# A nanobody against a DUF4430 domain-containing protein

The target is a DUF4430 domain-containing protein from Stomoxyini, possibly a single domain of it.

Target sequence: MGYVYECSFICSIIIIMSQSRVLSCGRLLLLGLLITHLINNAHPTNEAKNSEIVAYAYTIWIGSNVTEELTILLNSPVNTNFYDAMIQAAELDSRFAFEAKDTPLGHYITSISGIKEDVKKNVYWLIYCLPDHPDPNQKPGEELMSPVGVDFLIVKNGAHYLFWYRDVDLSKGAH

Starting nanobody, numbered sequentially along the chain: QVQLQESGGGLVQPGGSLRLSCAASGTVFSSFLMGWYRQAPGKERELVASINLAGDSNYAESVEGRFTISRDNVKNTLYLQMNSLKPEDTAMYYCRDILSTSWGQGTQVTVSS

Predicted complex (target, then binder):
């Protein structure tokens, strides 16, 4: 049973509220529009959730022995998916640039930081949802891998996300 | 969780062909890396072929050039086309979401004259 947080509303209400000078072409705005506008925009309370910001960490690990680590701290609107978080990271720091393929199941990440998956050697980019900053001396197990792809992984406040470029043991559990 | 259902096994003569299917249902991410395994009597289960979400595949040496793994991401179905079958290909064949503990129940392939 996947649990996805509800979509949040856009921040256009903040723009309206920040424009304390209602334009003069709305000369009738002074009549009842002030109160009606507030009441008719009562939906902003449902949509104010979209103006909330979450802060989280996004870490990249290179190699099964973690020869390189990069971390970026991100702030995003609530209900941002991780694919959009990756776009934000790449805009802020070019070391987080990535490549993806579109598939019917969502975006498949094939390269991060210029490092492509190596299918012949079974080395892939794997995404993890962690309670704390990843520790190379306590590498996460498969139970901490994201249960969903980047399009369906909603970032949460205080969370730590790890993309780890590592080999995958295809013989595990084959007995 | 991914639920897996194999089909398409059977009895075939040496040199023949079979196409195995595996219907998968479950979370999108759990289908990231899929594989076919086989287990002959008295032997350990071994990887036959694997395929990622983008369609890139790997094969065991014993089947390369004869078997083709493929996937239909719209139907979420995994296939194994098995050509030029040999008696040593006789085994129970299983599909798997490799990064999970999910296995199918298997489908028997028997190659004998």
């Amino acid at each position: 049973m996947g649990y996805v947080y509800e979509c949040s509303f856009i921040c256009s209400i903040i723009i309206i509220m920040s424009q304390s000078r209602v334009l003069s072409c709305g000369r009738l705005l002074l009549l009842g529009l002030l109160i009606t506008h507030l009441i008719n925009n009562a939906h902003p309370t449902n949509e104010a959730k979209n103006s909330e910001i979450v802060a989280y960490a996004y870490t990249i690990w290179i190699g099964s022995n973690v020869t390189e680590e990069l971390t970026i701290l991100l702030n995003s609107p609530v209900n941002t998916n991780f694919y959009d978080a990756m776009i934000q990271a790449a805009e802020l720091d070019s070391r987080f640039a990535f490549e993806a393929k579109d598939t019917p199941l969502g975006h498949y990440i094939t390269s991060i930081s210029g490092i492509k998956e190596d299918v012949k050697k079974n080395v892939y980019w794997l995404i993890y949802c962690l309670p704390d900053h990843p520790d190379p001396n306590q590498k996460p197990g498969e139970e901490l891998m994201s249960p969903v792809g980047v399009d369906f992984l909603i970032v949460k406040n205080g969370a730590h996300y790890l993309f780890w470029y590592r080999d995958v043991d295809l013989s595990k559990g084959a007995h | 969780q991914v639920q897996l259902q194999e089909s398409g096994g059977g009895l075939v003569q040496p040199g023949g062909s079979l196409r195995l299917s595996c219907a998968a249902s479950g979370t999108v991410f759990s289908s990231f890396l899929m594989g076919w395994y086989r287990q002959a009597p008295g032997k350990e289960r071994e990887l036959v072929a694997s395929i990622n979400l983008a369609g890139d595949s790997n094969y065991a040496e014993s089947v390369e050039g004869r078997f083709t793994i493929s996937r239909d991401n719209v139907k979420n179905t995994l296939y194994l086309q098995m050509n030029s079958l040999k008696p040593e290909d006789t085994a129970m064949y299983y599909c798997r979401d490799i990064l999970s503990t999910s296995w199918g129940q298997g489908t028997q392939v028997t190659v004998s004259s």

Every structure and outcome described here is a computational prediction, and none is a laboratory measurement.

## The loops around target Tyr108

The first variant combines F32L in CDR1 with L53I in CDR2, and it performs about as well in silico as the starting design. Binder Phe32 lies against target Tyr108, Tyr124 and Leu126, while the smaller leucine keeps the tyrosines and gives up Leu126. Ile53 meets target Leu105 and Tyr108 just as Leu53 does, and binder Arg96 adds a hydrogen bond to the backbone of target Leu170. Both replacements preserve hydrophobic character, which may explain why so little changes. The starting design remains the incumbent, the best design so far.

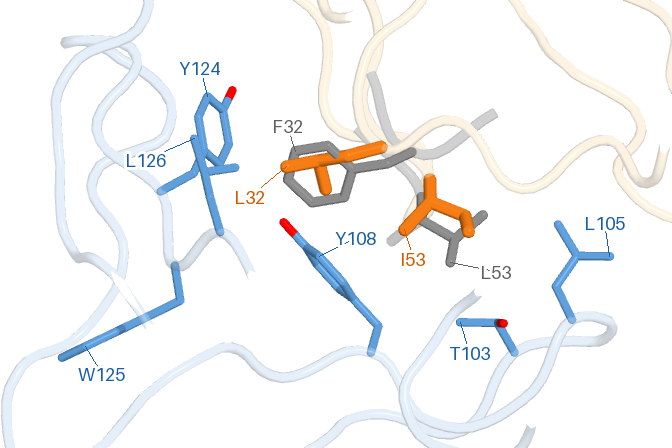
F32L and L53I near target Leu105, Tyr108, Tyr124 and Leu126, with old side chains in gray, new ones in orange and target residues in blue. The close-ups each come from a single predicted structure, whose polar contacts are dashed; the text counts only contacts that most of the models share.

With F29M in CDR1 and R96V in CDR3, the nanobody is far less likely to bind, by the model. Neither phenylalanine nor methionine at position 29 makes a stable contact. Binder Arg96 hydrogen-bonds to the backbone of target Lys172, whereas valine only grazes Leu170. The pose also moves, so that binder Asn52 loses its hydrogen bond to target Glu117, and framework Asn73 and Val74 leave target Pro104. This pair alone cannot show which replacement causes the shift.

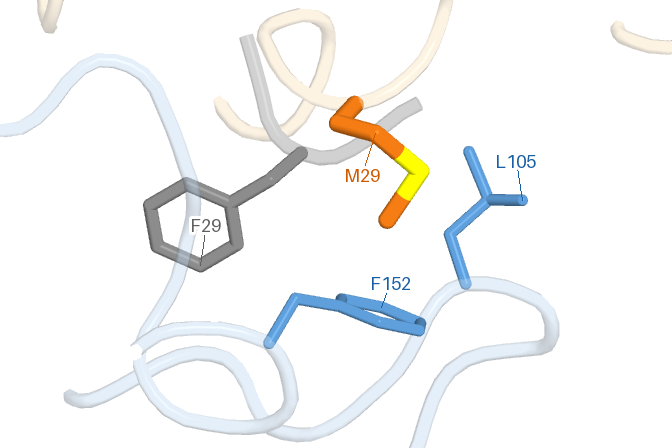
F29M with target Leu105 and Phe152, the old binder laid onto the new pose.

The single replacement L53N underperforms in silico. Binder Asn53 still touches target Tyr108 but no longer reaches Leu105, and framework Trp103 loses contact with target Ala174. A polar amide is a poor partner for a leucine side chain. Since isoleucine is tolerated here, the position appears to need hydrophobic surface more than one exact shape.

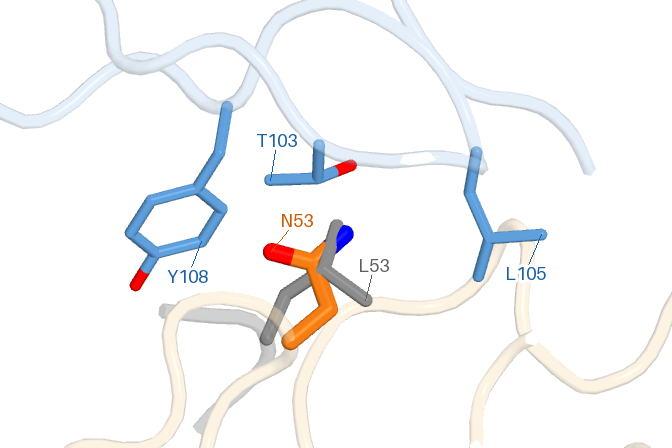
L53N beside target Thr103, Leu105 and Tyr108.

Pairing D56N with N58E in CDR2 makes binding less likely, by the model. Binder Asn56 stays against target Val119 and removes a negative charge from the vicinity of target Glu117. Glu58 forms a salt bridge with target Lys120, and the backbone of binder Ala54 gains a hydrogen bond to target Lys101. However, the hydrogen bonds from Asn58 to the Val119 backbone and to Asn122 disappear. These may be worth more than the new charge pair, though the replacements are not tested separately.

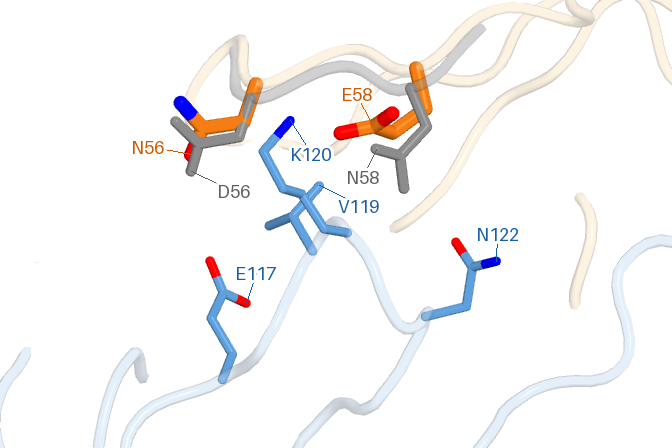
D56N and N58E near target Glu117, Val119, Lys120 and Asn122.

A variant carrying N52R in CDR2 and L99F in CDR3 underperforms severely in silico. In the incumbent, binder Asn52 rests on target Tyr108 and hydrogen-bonds to both Tyr108 and Glu117, while Leu99 touches target Met145. The model cannot place the variant reliably, so there are no new contacts to interpret. Both side chains grow, and either could be disruptive on this evidence.

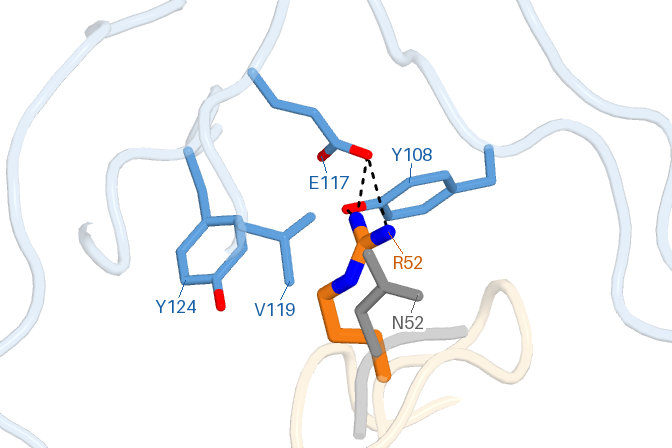
N52R with target Tyr108, Glu117, Val119 and Tyr124.

Binding is also much less likely, by the model, with F29R and L33F in CDR1. Binder Arg29 merely brushes target Pro147, Val148 and Gly149. Phe33 touches target Tyr124 as Leu33 does, but its neighbour Phe32 loses Tyr124 and Leu126. The larger ring may displace that neighbour, or the loop may depend on Phe29 for its shape, since both variants that replace Phe29 fare badly.

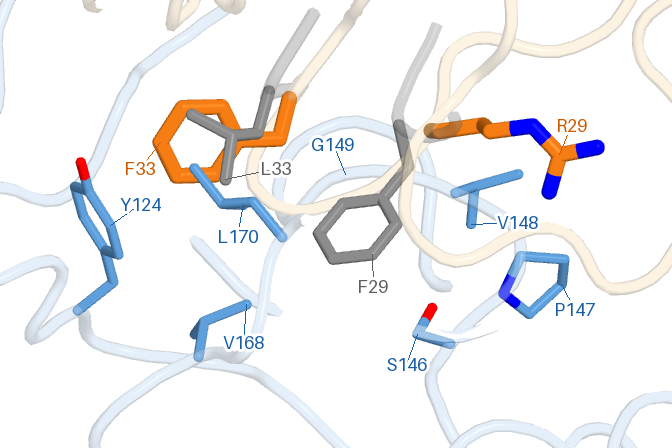
F29R and L33F near target Tyr124, Pro147, Val148 and Gly149.

## CDR3 and the neighbouring loops

Together, F32V and I98F leave the nanobody about as likely to bind as the incumbent, by the model. Binder Val32 retains only target Tyr108. In CDR3, Phe98 keeps the contact that Ile98 makes with target Leu170 and extends to Glu142, Met145 and Val168. Binder Leu33 also gains Val168 and Leu170, and Arg96 hydrogen-bonds to the backbone of target Gly173. Gains in one loop may offset losses in the other, and the incumbent stands.

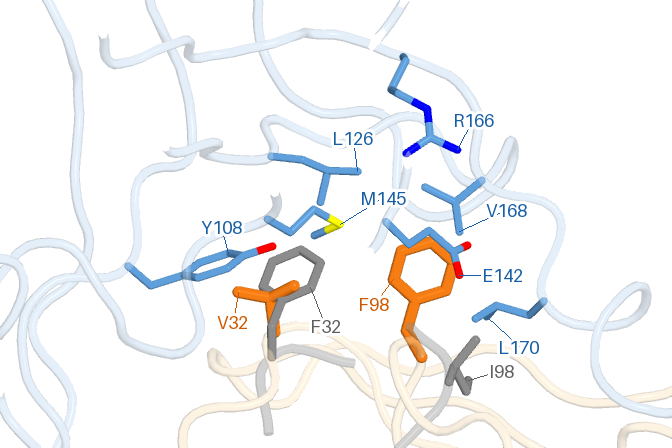
I98F and F32V with target Tyr108, Leu126, Glu142, Met145, Val168 and Leu170, the old binder laid onto the new pose.

R96T on its own makes no appreciable difference in silico and is not carried forward. Binder Thr96 has no lasting contact with the target, so the arginine's hydrogen bond to the Lys172 backbone seems dispensable. Losing that bond is therefore unlikely to explain the result for F29M with R96V. Suspicion moves toward position 29, although valine need not behave like threonine.

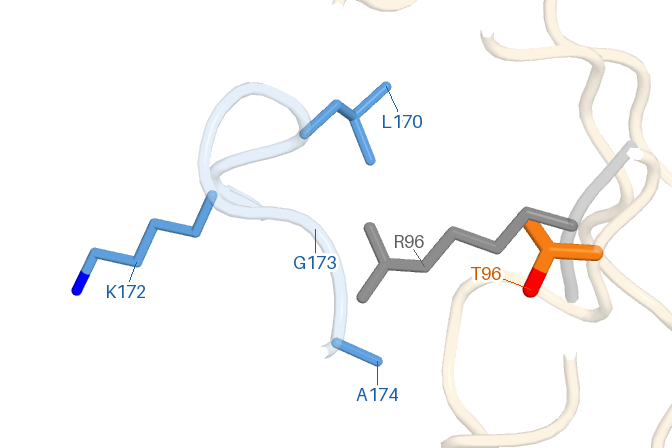
R96T near target Leu170, Lys172, Gly173 and Ala174.

The CDR2 replacement A54Y underperforms by a wide margin in silico. Binder Ala54 sets its methyl group against target Tyr108, and with tyrosine in its place the model finds no dependable arrangement of the complex. The simplest inference is that a large ring has no room this close to the target.

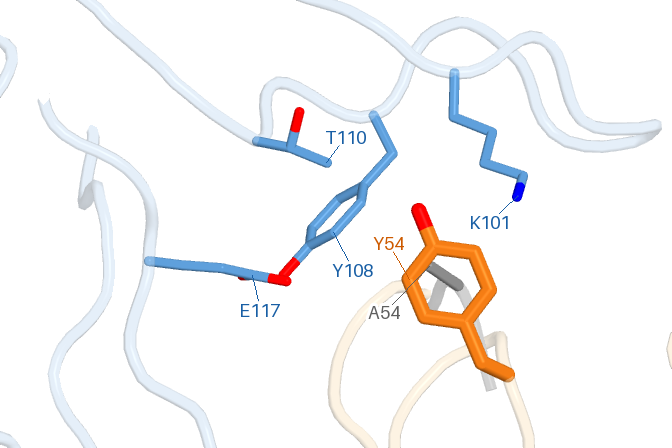
A54Y with target Lys101, Tyr108, Thr110 and Glu117.

Tested alone, L99F outperforms the starting design in silico and becomes the incumbent. Where binder Leu99 reaches only target Met145, phenylalanine spans Leu126, Glu142, Met145 and Val168. Framework Glu44 also gains a hydrogen bond to target His175. The broad ring probably covers a largely hydrophobic patch that leucine leaves partly exposed. This result also points to N52R as the likely source of trouble in the earlier pairing.

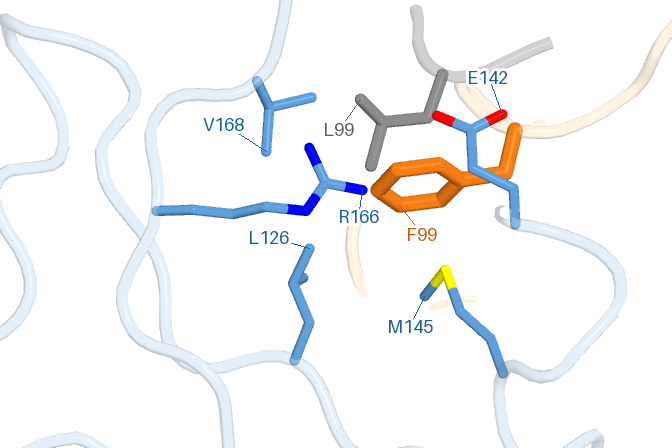
L99F with target Leu126, Glu142, Met145, Arg166 and Val168.

## CDR2 near target Val119

Adding S31L in CDR1 and D56G in CDR2 makes the nanobody more likely to bind, by the model, and both replacements join L99F in the incumbent. Position 31 makes no consistent contact as serine or leucine. In the L99F design, binder Asp56 touches target Val119 and forms a salt bridge with Lys101, but also sits near the like charge of Glu117. Glycine gives up both charge interactions and only skims Val119. Relief of repulsion or greater backbone freedom could help, but the earlier variant containing D56N also removes the charge and underperforms. The contacts do not settle which replacement deserves credit.

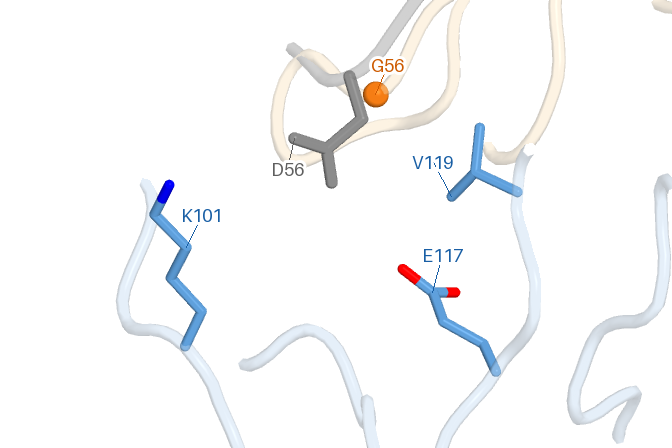
D56G near target Lys101, Glu117 and Val119.

The combination of N52M and S57T falls far below this incumbent in silico. Binder Met52 lies against target Tyr108, Val119 and Tyr124 but lacks the asparagine's hydrogen bonds to Tyr108 and Glu117. Thr57, like Ser57, stays at the margin of Val119, and it also grazes Lys120. Although binder Arg96 gains contact with target Gly173, Leu53 leaves Tyr108, and Asn73 and Val74 leave Pro104. A long side chain at position 52 may push this side of the nanobody away, which would also fit the arginine variant.

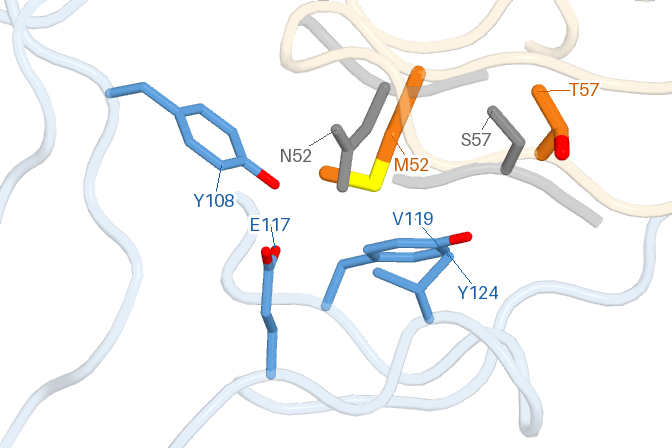
N52M and S57T with target Tyr108, Glu117, Val119 and Tyr124.

S57Y with N58Y is far less likely to bind, by the model. In the incumbent, binder Ser57 makes only glancing contact with target Val119, while Asn58 rests against it and hydrogen-bonds to its backbone and to Asn122. The variant's placement is too uncertain to yield contacts. Adjacent tyrosines may crowd the site, and this is another underperforming variant that gives up Asn58.

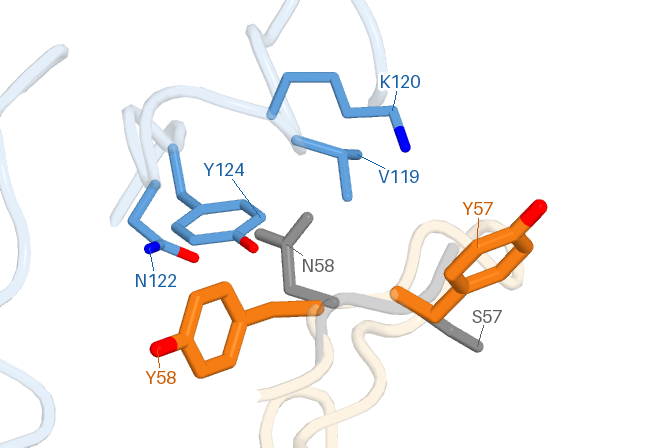
N58Y and S57Y near target Val119, Lys120, Asn122 and Tyr124, the variant laid onto the earlier design's pose.

The variant with N52T and L53M outperforms the incumbent in silico and replaces it. Binder Thr52 gives up the hydrogen bonds to target Tyr108 and Glu117 and instead nestles against Tyr108 and Tyr124. Met53 keeps target Leu105 and Tyr108, though it drops a contact with Thr103 that Leu53 makes in the preceding incumbent. Binder Asn58 gains a hydrogen bond to the backbone of target Lys120. Neither replacement is isolated, but the hydrogen bonds of Asn52 are evidently not essential. Compactness may be what separates asparagine and threonine from methionine and arginine at that position.

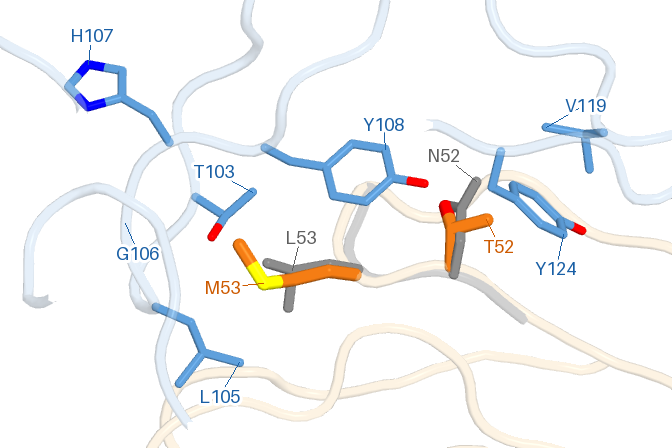
N52T and L53M with target Thr103, Leu105, Tyr108, Val119 and Tyr124.

## The surface around target Leu126

Introducing S50G in CDR2 and F99M in CDR3 leaves the nanobody much less likely to bind, by the model. Glycine removes the faint contacts of binder Ser50 with target Asn122 and Leu170. Met99 reaches only target Met145, as leucine does, abandoning Leu126, Glu142 and Val168. Elsewhere in the binder, Tyr37 trades its contact with target Ala174 for one with Leu170, Thr52 gains Val119, and Asn58 loses its hold on Lys120. Loss of the ring is a plausible cause, given the result for L99F alone, but S50G may contribute.

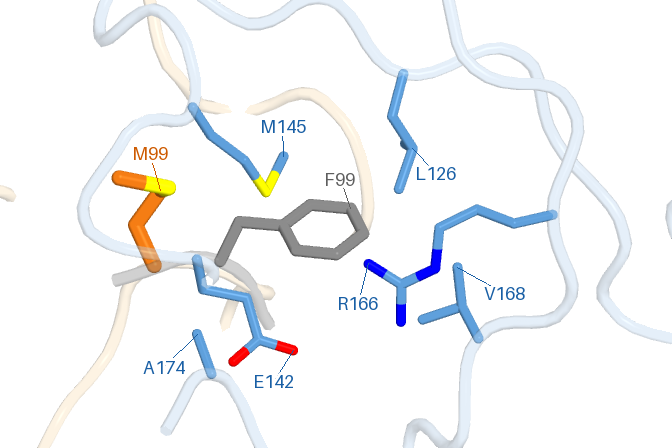
F99M with target Leu126, Glu142, Met145 and Val168.

In CDR1, F32T with L33Y underperforms in silico. Binder Phe32 only grazes target Tyr108 in the incumbent, and threonine makes firmer contact with it. Leu33 touches target Tyr124 and Leu170, whereas Tyr33 meets Tyr108, Tyr124 and Leu126 and hydrogen-bonds to the backbone of Trp125. Binder Met53 also gains target Thr103. These added contacts do not explain the decline. Losing Leu170 may matter, and both variants with an aromatic residue at position 33 underperform, though each carries another replacement.

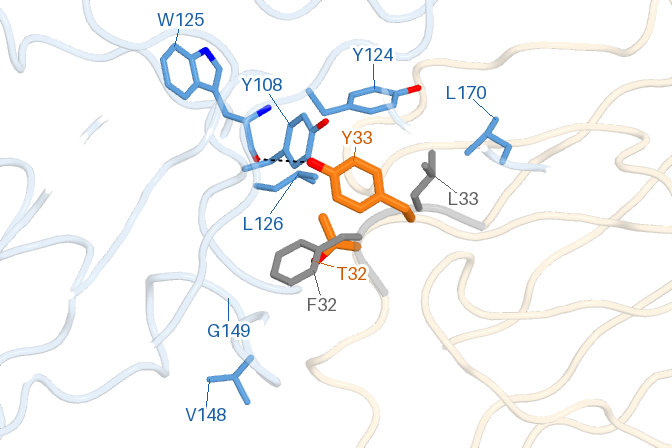
L33Y and F32T with target Tyr108, Tyr124, Trp125, Leu126 and Leu170.

## The interface as a whole

The best design carries S31L, N52T, L53M, D56G and L99F. By the model, it is far more likely to bind than the starting nanobody, and its interface is predicted with confidence.

Final sequence: QVQLQESGGGLVQPGGSLRLSCAASGTVFSLFLMGWYRQAPGKERELVASITMAGGSNYAESVEGRFTISRDNVKNTLYLQMNSLKPEDTAMYYCRDIFSTSWGQGTQVTVSS

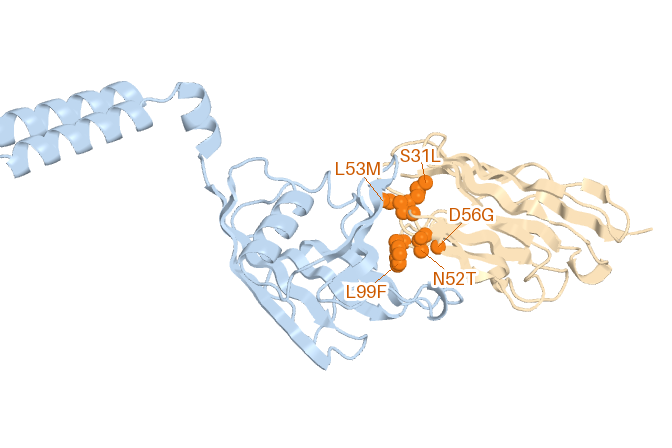
The final complex, with the target in pale blue, the binder in pale orange and the side chains that differ from the start as orange spheres.

The predictions favor an aromatic ring at binder position 99, covering target Leu126, Glu142, Met145 and Val168. Around target Leu105, Tyr108 and Tyr124, they favor a compact residue at 52, a hydrophobic one at 53 and a small one at 54. Asn58 suits the backbone of target Val119 and Lys120 and the nearby Asn122, and glycine is accepted at 56.

Binder Leu33, Leu47 and Ile98 gather around target Leu170, whose backbone hydrogen-bonds to Tyr37. The framework extends the interface, with Asn73 and Val74 at target Pro104, and Glu44, Arg45 and Trp103 at target Ala174 and His175, although these framework positions are never varied. Positions 32 and 96 tolerate some smaller side chains.

The predictions most directly disfavor asparagine at 53 and tyrosine at 54. With less certainty, because the evidence comes from paired replacements, they also disfavor long side chains at 52, aromatic rings at 33, and the loss of Asn58, Phe99 or Phe29, which touches target Val148 in the final design.